The target is a bacterial DUF1569 domain-containing protein: MGDLHHLHHAPRPLRLRTFAEVLRELEHLDAARDTFVTPGWDVPHTLDHCARSITHSLHGFPVLKPAMFRATIGPVVFRIYDAMGRMRHDLSQEIPGDPIAPAAQTWEQAVTAMRERIHAFDRWTGPLQPHFAYGRLTKAQYERAHSMHVANHLAMWHYAT

The starting design is an 83-residue minibinder: DEEELEAILDILEAVIDGDGFDQDPAELIEALFEAAGGNPRPAYRLFRFMKANGLPITDEQYERFYRRYRRYRRRYRRRYRRR

The predicted pose of the binder on its target:
Amino acid sequence: MGDLHHLHHAPRPLRLRTFAEVLRELEHLDAARDTFVTPGWDVPHTLDHCARSITHSLHGFPVLKPAMFRATIGPVVFRIYDAMGRMRHDLSQEIPGDPIAPAAQTWEQAVTAMRERIHAFDRWTGPLQPHFAYGRLTKAQYERAHSMHVANHLAMWHYAT
Amino acid sequence: DEEELEAILDILEAVIDGDGFDQDPAELIEALFEAAGGNPRPAYRLFRFMKANGLPITDEQYERFYRRYRRYRRRYRRRYRRR
């Protein structure tokens, strides 16, 4: 059963559109790690989930939504999120065929892995794989998608005063 | 306009959360229409948004929806103009 205390906290107005902004937010998180409250997934599991999503954009998602969805609804949803500068739909909360697994990562390992996956994406010059819901995205669109995805998860976190 | 985008998202999320959307463009049109309580205006706004932003819609999808929208508009006008 969820903690009722967490039900009273609205998401932060966090907007991330670039990996530079994501990396800066990770620095803030690391600097304030003893003051965060994370309803639901803890920091290592959340960052692992986001890092794996970045990897999938390079190497392929294990399960795709139906082709009809990826050709119609998915692209529309992404374009709306992109225009708003934020995501709000739970479609990216769990990757089909890649559920949250118990990870023995430390906080530092999770942050490092996230930085490494961002760097790997930035260096990537090969073809990108279709997003499991949004279909084909350009590299610029994918950076925004990944950044907004990170923001969507991290917006639920808040600093204890 | 962010408020308009939020309204379109509300309809799309209802369609996504509903069963049965995985096949035919006609089913998407019907699902959007049903999600809006039989009012085709939100689906019309969505299709205009898609067209304006170069999103993939077929001429058949647009024509099917446009025919529904015209029928709705005529019925709406008659109902309100008779007052």
């Amino acid at each position: 059963m969820g903690d009722l205390h967490h039900l009273h906290h609205a998401p932060r107005p966090l907007r991330l559109r670039t990996f530079a902004e994501v990396l800066r937010e990770l620095e803030h998180l690391d600097a304030a790690r003893d003051t965060f409250v994370t309803p639901g997934w803890d920091v290592p599991h959340t960052l692992d989930h986001c890092a794996r999503s970045i990897t999938h954009s390079l190497h392929g998602f294990p399960v795709l939504k139906p082709a009809m969805f990826r050709a119609t609804i998915g692209p529309v949803v992404f374009r709306i999120y992109d225009a708003m500068g934020r995501m709000r739909h739970d479609l990216s909360q769990e990757i089909p065929g890649d559920p949250i697994a118990p990870a023995a990562q430390t906080w530092e390992q999770a942050v490092t892995a996230m930085r490494e996956r961002i760097h790997a994406f930035d260096r990537w010059t090969g073809p990108l794989q279709p997003h499991f819901a949004y279909g084909r995205l350009t590299k610029a669109q994918y950076e925004r998608a990944h950044s907004m995805h990170v923001a969507n998860h991290l917006a639920m976190w808040h600093y204890a005063t | 306009d962010e408020e308009e985008l939020e309204a379109i998202l509300d309809i799309l999320e209802a369609v996504i959360d509903g069963d049965g959307f995985d096949q035919d463009p006609a089913e998407l049109i019907e699902a959007l229409f049903e999600a809006a309580g039989g009012n085709p205006r939100p689906a019309y706004r969505l299709f205009r948004f898609m067209k304006a932003n170069g999103l993939p819609i077929t001429d058949e999808q647009y024509e099917r929806f446009y025919r529904r929208y015209r029928r709705y508009r005529r019925r709406y006008r008659r109902r309100y103009r008779r007052r």

The site is a largely hydrophobic helical stretch of the target, from M68 to M84, followed by a loop carrying R86, R88 and H89. The binder's first helix lies along it, with support from two other helices and their loops. All structures and binding outcomes here are computed predictions, not experimental measurements.

## L9Y and P56I

Binder L9 sits in the first helix against target I80, Y81, M84 and R88, while loop residue P56 grazes A71. Once L9Y and P56I are introduced, the binder is predicted to bind more weakly. The variant cannot be placed reliably, but tyrosine may be too bulky for the leucine's niche.

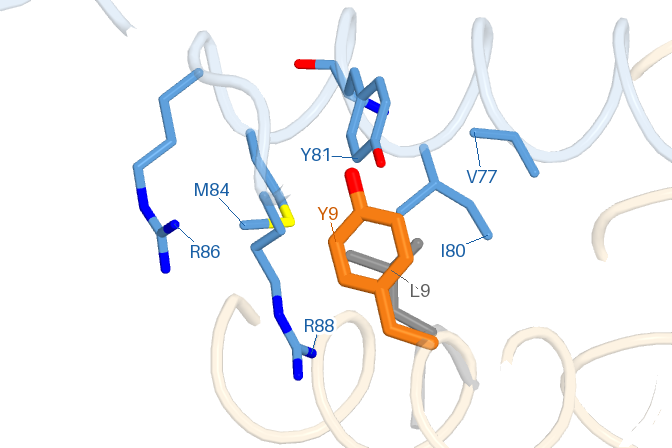
L9Y near target I80, Y81, M84 and R88, with the old side chain gray, the new one orange and target residues blue. Here and below, any dashes link polar atoms that lie close in one sampled model; only those that persist from model to model count as bonds in the text.

## L12Q and E13L

In the same helix, L12 lightly touches target I73, V76, V77 and I80, and E13 forms a salt bridge with R88 beside H89. L12Q with E13L is a predicted loss for binding. The pose is uncertain, though a polar glutamine plausibly suits that greasy surface poorly.

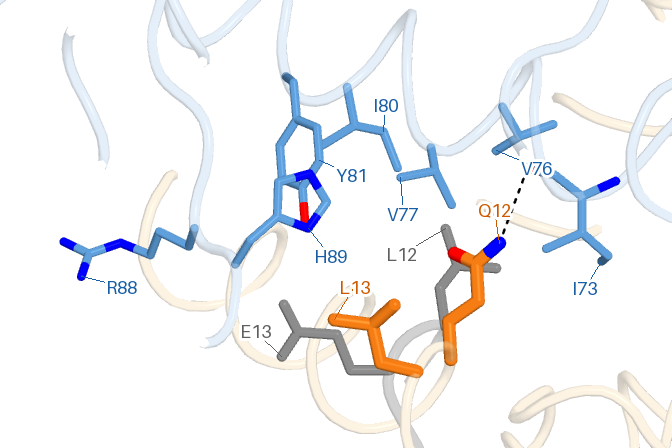
L12Q and E13L with target I73, V76, V77, I80 and R88.

## L5I and E13I

Binder L5 rests on target I80, A83 and M84, and E13 pairs with R88. The L5I and E13I variant is modelled as engaging less strongly than the working design. No dependable pose emerges. Both isoleucines branch close to the backbone, which may fit this helix less well.

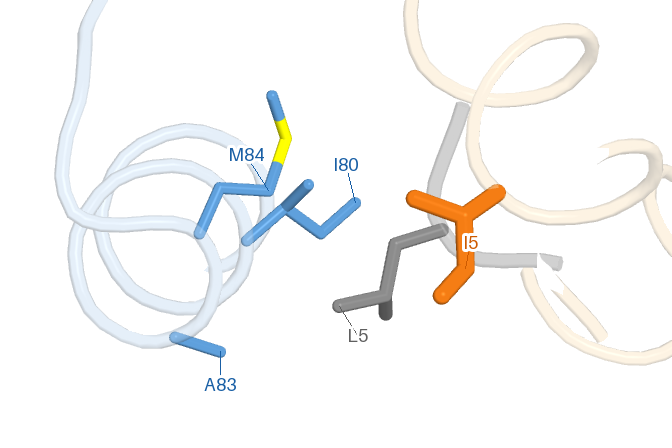
L5I beside target I80, A83 and M84.

## F21M and L55R

Two binder loop residues change: F21, which lies on target F69 and I73, and L55, on V76 and R79. Together, F21M and L55R impair predicted binding. The placement is unreliable, but an arginine facing target R79 could be repelled.

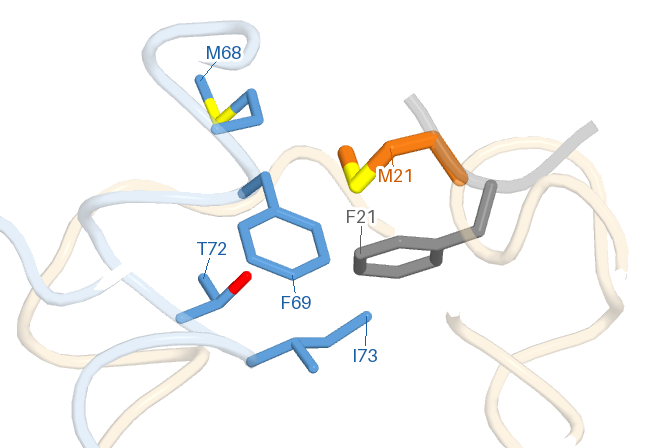
F21M near target F69 and I73.

## E6F and F21R

First-helix E6 pairs with target R86 and R88, while F21 covers F69 and I73. With E6F and F21R, binding is expected to decrease. There is no trustworthy pose, although trading an acid for a base probably makes this arginine-rich site less welcoming.

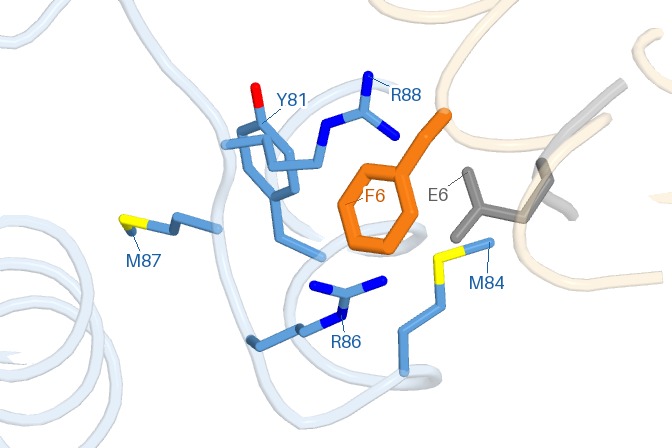
E6F near target M84, R86 and R88.

## E13L and F21E

These replacements remove E13's link to target R88 and F21's ring from F69 and I73. Once E13L and F21E are introduced, predicted binding is neither tighter nor weaker. The pose remains doubtful, so this only tentatively suggests that neither original side chain is essential.

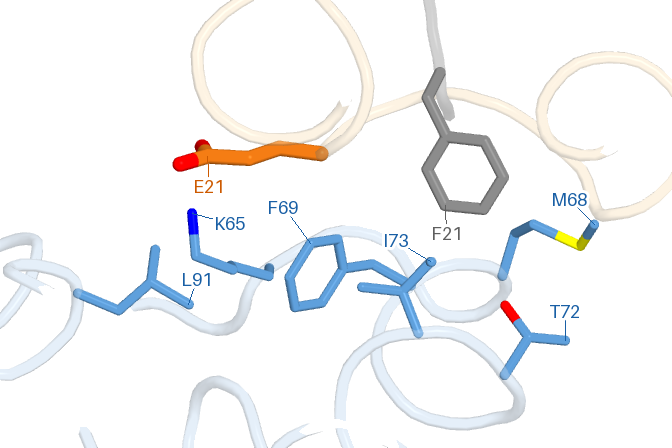
F21E, laid onto the earlier design's pose, near target F69 and I73.

## I16W and F21L

Binder I16, in the first helix, shares target F69 and I73 with F21. I16W with F21L is a predicted gain for binding, and the pair is carried forward.

W16 keeps F69 and reaches target K65, V77, L91, A133 and Y134, whereas L21 only brushes P66 and F69. Binder L12 settles onto I73 and V77, and V15 onto I73. The broad indole ring probably fills space that isoleucine could not, although the two replacements are not tested separately.

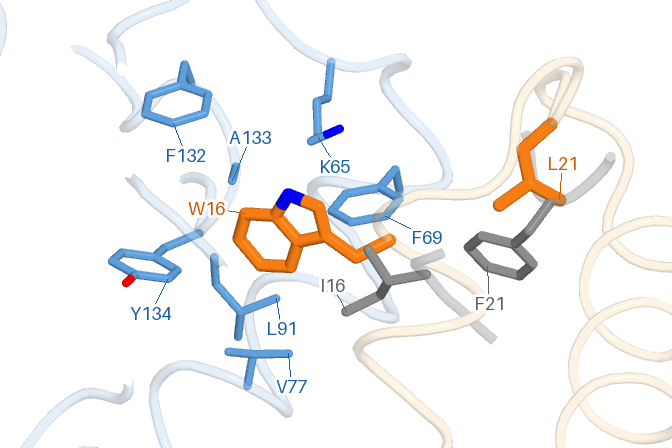
I16W and F21L with target K65, F69, V77, A133 and Y134.

## D10N and Q23M

First-helix D10 makes a salt bridge with target R88, and loop residue Q23 skims M68. The D10N and Q23M variant is predicted to engage less strongly than the working design. Its pose is unresolved, but asparagine keeps aspartate's shape without the charge, so the missing salt bridge is a reasonable suspect.

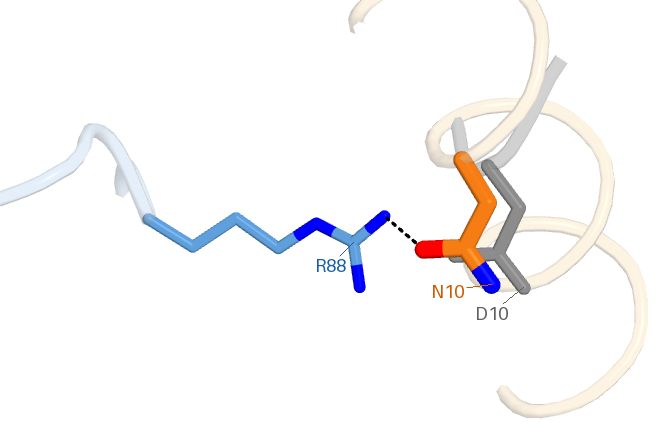
D10N beside target R88.

## D22I, D24T and A52E

In the loop after the first helix, binder D22 grazes target M68. Neither nearby D24 nor third-helix A52 has a lasting contact. Together, D22I, D24T and A52E greatly improve predicted binding, and all three enter the working design.

I22 lies on target M68 and F69, T24 brushes M68, and E52 stays clear. Binder E13 gains a hydrogen bond to Y81, W16 a backbone hydrogen bond to K65, and V15 a contact with F69, while the E6 bridge to R86 and the F49 contact with R79 disappear. Removing two acids beside a hydrophobic patch, and covering it with isoleucine, is the likeliest explanation, though no replacement is isolated.

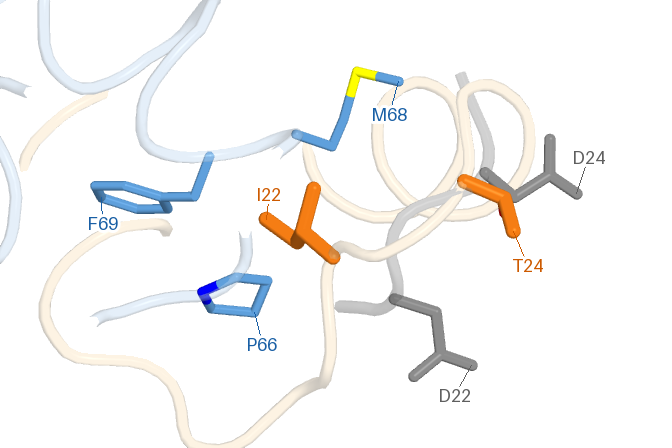
D22I and D24T with target P66, M68 and F69.

## E13L and M50L

Binder E13 now engages target Y81, R88 and H89, and third-helix M50 touches T72, I73 and V76. With E13L and M50L, binding is expected to stay level, so neither is kept. L13 retains only a nonpolar contact with R88, and L50 only V76. New salt bridges from binder E2 and E6 to R86 may compensate.

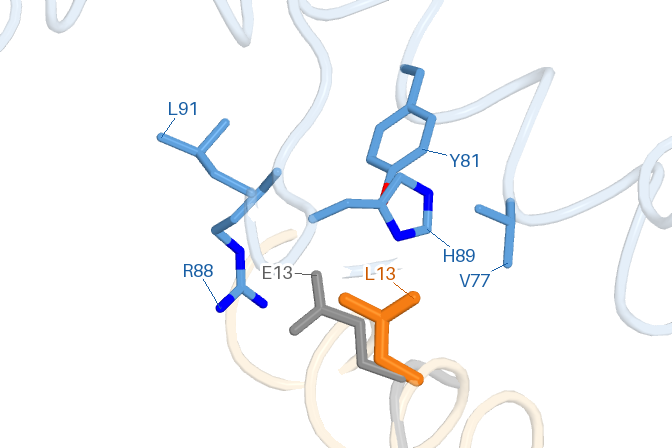
E13L near target Y81, R88 and H89.

## D10Y and W16V

Binder D10 holds target R88, while W16 nestles among K65, F69, V77, L91 and F132 to Y134. Once D10Y and W16V are introduced, the binder is predicted to bind far more weakly. No reliable pose remains. Valine presumably leaves much of the tryptophan's space empty, just as tyrosine gives up the salt bridge.

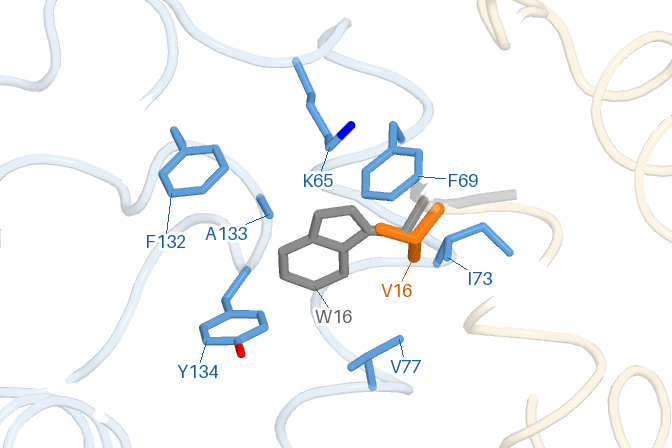
W16V among target K65, F69, V77, F132, A133 and Y134.

## I8A, E13N and L28Y

Binder I8 grazes target I80, E13 bonds to Y81 and R88, and second-helix L28 rests on M68, T72 and I73. I8A, E13N and L28Y together are a large predicted loss for binding.

A8 still grazes I80, N13 loses both polar bonds, and Y28 loses T72. Binder V15 also leaves F69, and I22 leaves M68. Since E13 can be replaced elsewhere without net cost, I suspect the tyrosine crowds this patch, but the other replacements may contribute.

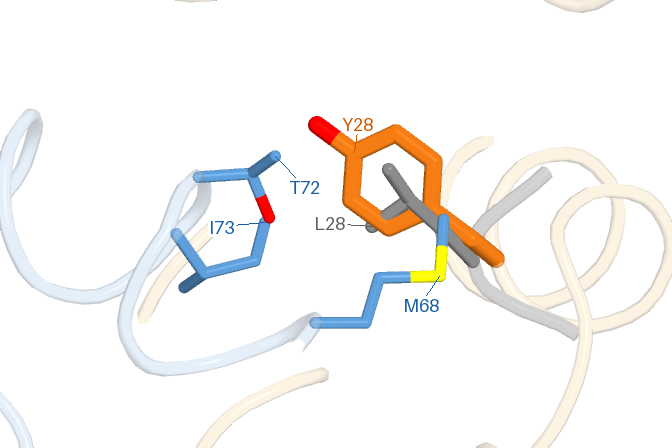
L28Y against target M68, T72 and I73.

## V15L and P56I

First-helix V15 touches target F69 and I73, and loop residue P56 now rests on A71. The V15L and P56I variant is modelled as engaging about as strongly as the working design, which stands. L15 keeps only I73, and I56 keeps A71. Binder L5 and L9 lose I80, and L12 loses I73, so the contacts do not explain the level result.

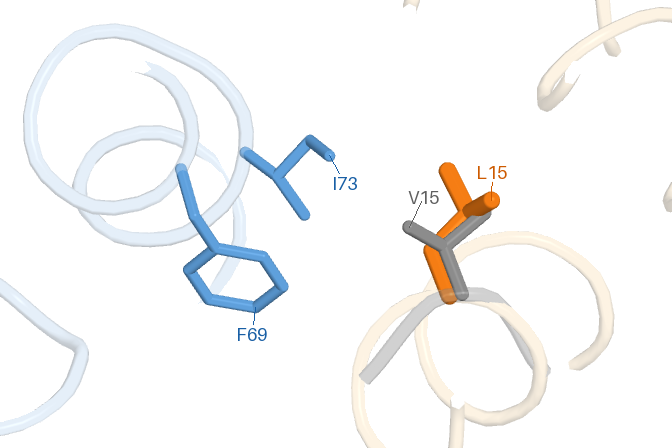
V15L beside target F69 and I73.

## Q23T, P40E and P56E

Binder Q23 now lies on target P66, P56 touches A71, and third-helix P40 has no stable contact. Q23T, P40E and P56E have essentially no effect on predicted binding and are not retained. T23 keeps P66, neither glutamate engages the target, and binder V15 loses F69. These positions seem peripheral.

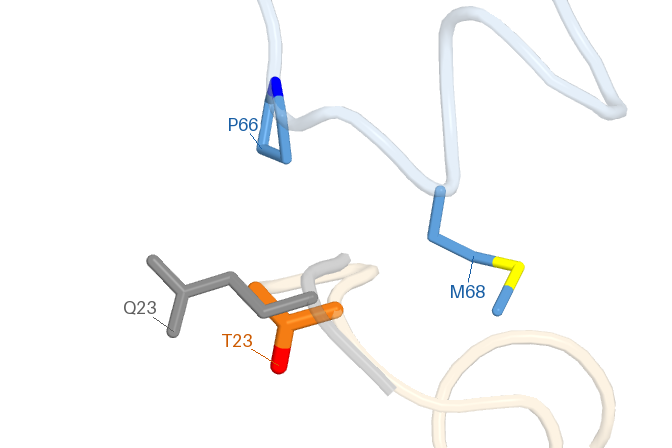
Q23T near target P66 and M68.

## L28V and M50L

Binder L28 covers target M68, T72 and I73, with M50 alongside on T72, I73 and V76. With L28V and M50L, binding is expected to increase, and both are carried forward.

V28 keeps all three contacts and L50 only T72. Binder L32 now reaches I73, while V15 loses F69. The smaller valine may let the second helix sit closer. M50L was neutral alongside E13L, but that does not isolate either replacement here.

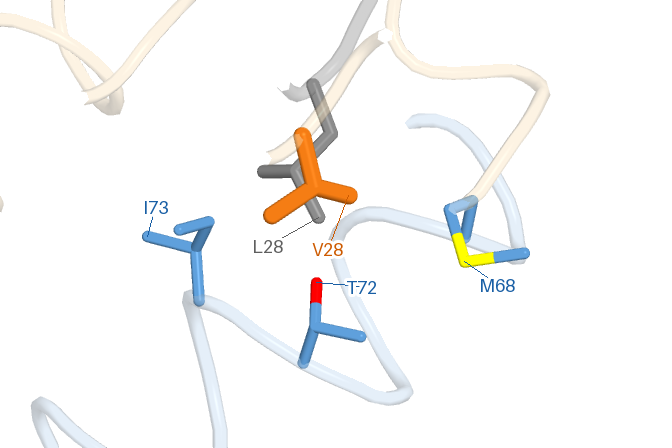
L28V against target M68, T72 and I73.

## D17E, L32D and L46M

First-helix D17 hydrogen-bonds to target Q93, second-helix L32 rests on I73, and third-helix L46 skims V76. Once D17E, L32D and L46M are introduced, the binder is predicted to bind much more weakly. The pose cannot be trusted. Burying aspartate against I73 is probably costly, and the longer glutamate may miss Q93.

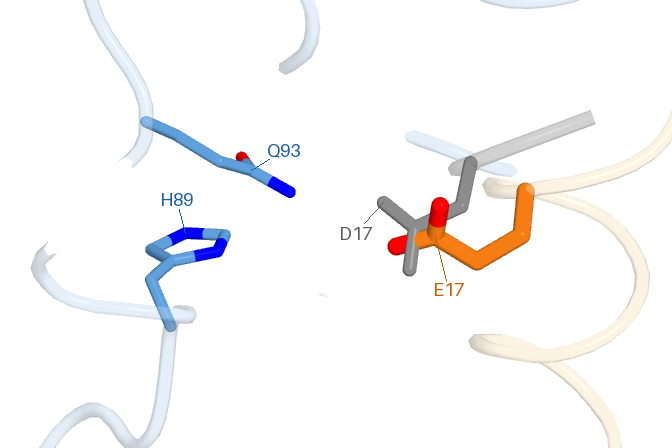
D17E near target H89 and Q93.

## L9W and L46F

Binder L9 sits among target I80, Y81, M84 and R88, and L46 is at the edge of V76. L9W with L46F is a large predicted loss for binding.

W9 adds V77 and L91 but loses M84, and F46 presses on I73 and V76. Binder D10 loses its salt bridge to R88 and L12 its contact with V76, while E13 loses its hydrogen bond to Y81 and approaches target D90, a like charge. The larger rings probably displace the first helix, consistent with the earlier L9Y variant.

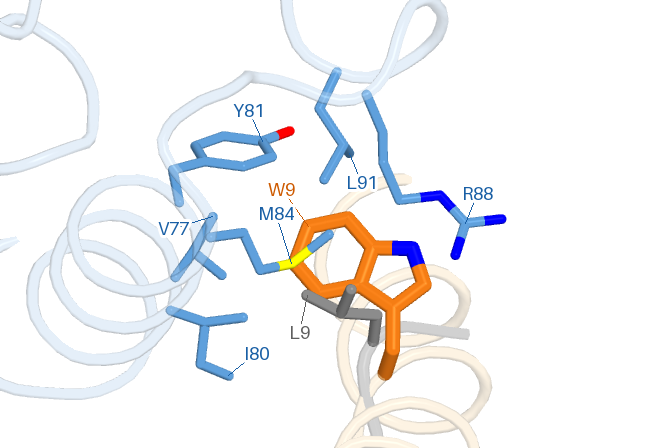
L9W among target V77, I80, Y81, M84, R88 and L91.

## The final design

The best design carries I16W, F21L, D22I, D24T, L28V, M50L and A52E. It is predicted to bind far better than the start, with a confidently modelled interface.

Its sequence is: DEEELEAILDILEAVWDGDGLIQTPAEVIEALFEAAGGNPRPAYRLFRFLKENGLPITDEQYERFYRRYRRYRRRYRRRYRRR

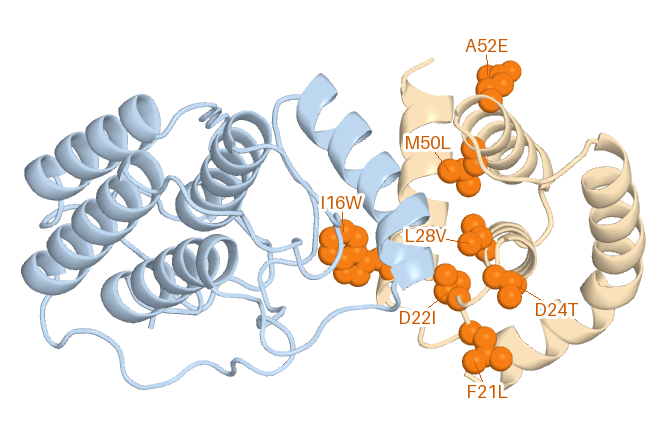
The final complex, with the target pale blue, the binder pale orange and side chains that differ from the start as orange spheres.

## What this target wants

The predictions favor a continuous hydrophobic face along the target's helical stretch. Binder L5 and L9 cover the M84 end, L12, V15 and L32 gather around I73, and F49 and L50 lie along T72, V76 and R79. At the other end, they favor tryptophan at 16, reaching from F69 to Y134, and compact nonpolar side chains at 22 and 28 over M68.

Polar contacts appear best kept at the rim, with binder D10 and E13 facing target R88 and D17 facing Q93. E13 can give way to leucine in some combinations, whereas both variants lacking D10 fare worse.

The predictions disfavor aromatic rings at binder 9 and 28, a small residue at 16, and polar or charged groups at 12 and 32. Because every variant combines replacements, these preferences remain inferences.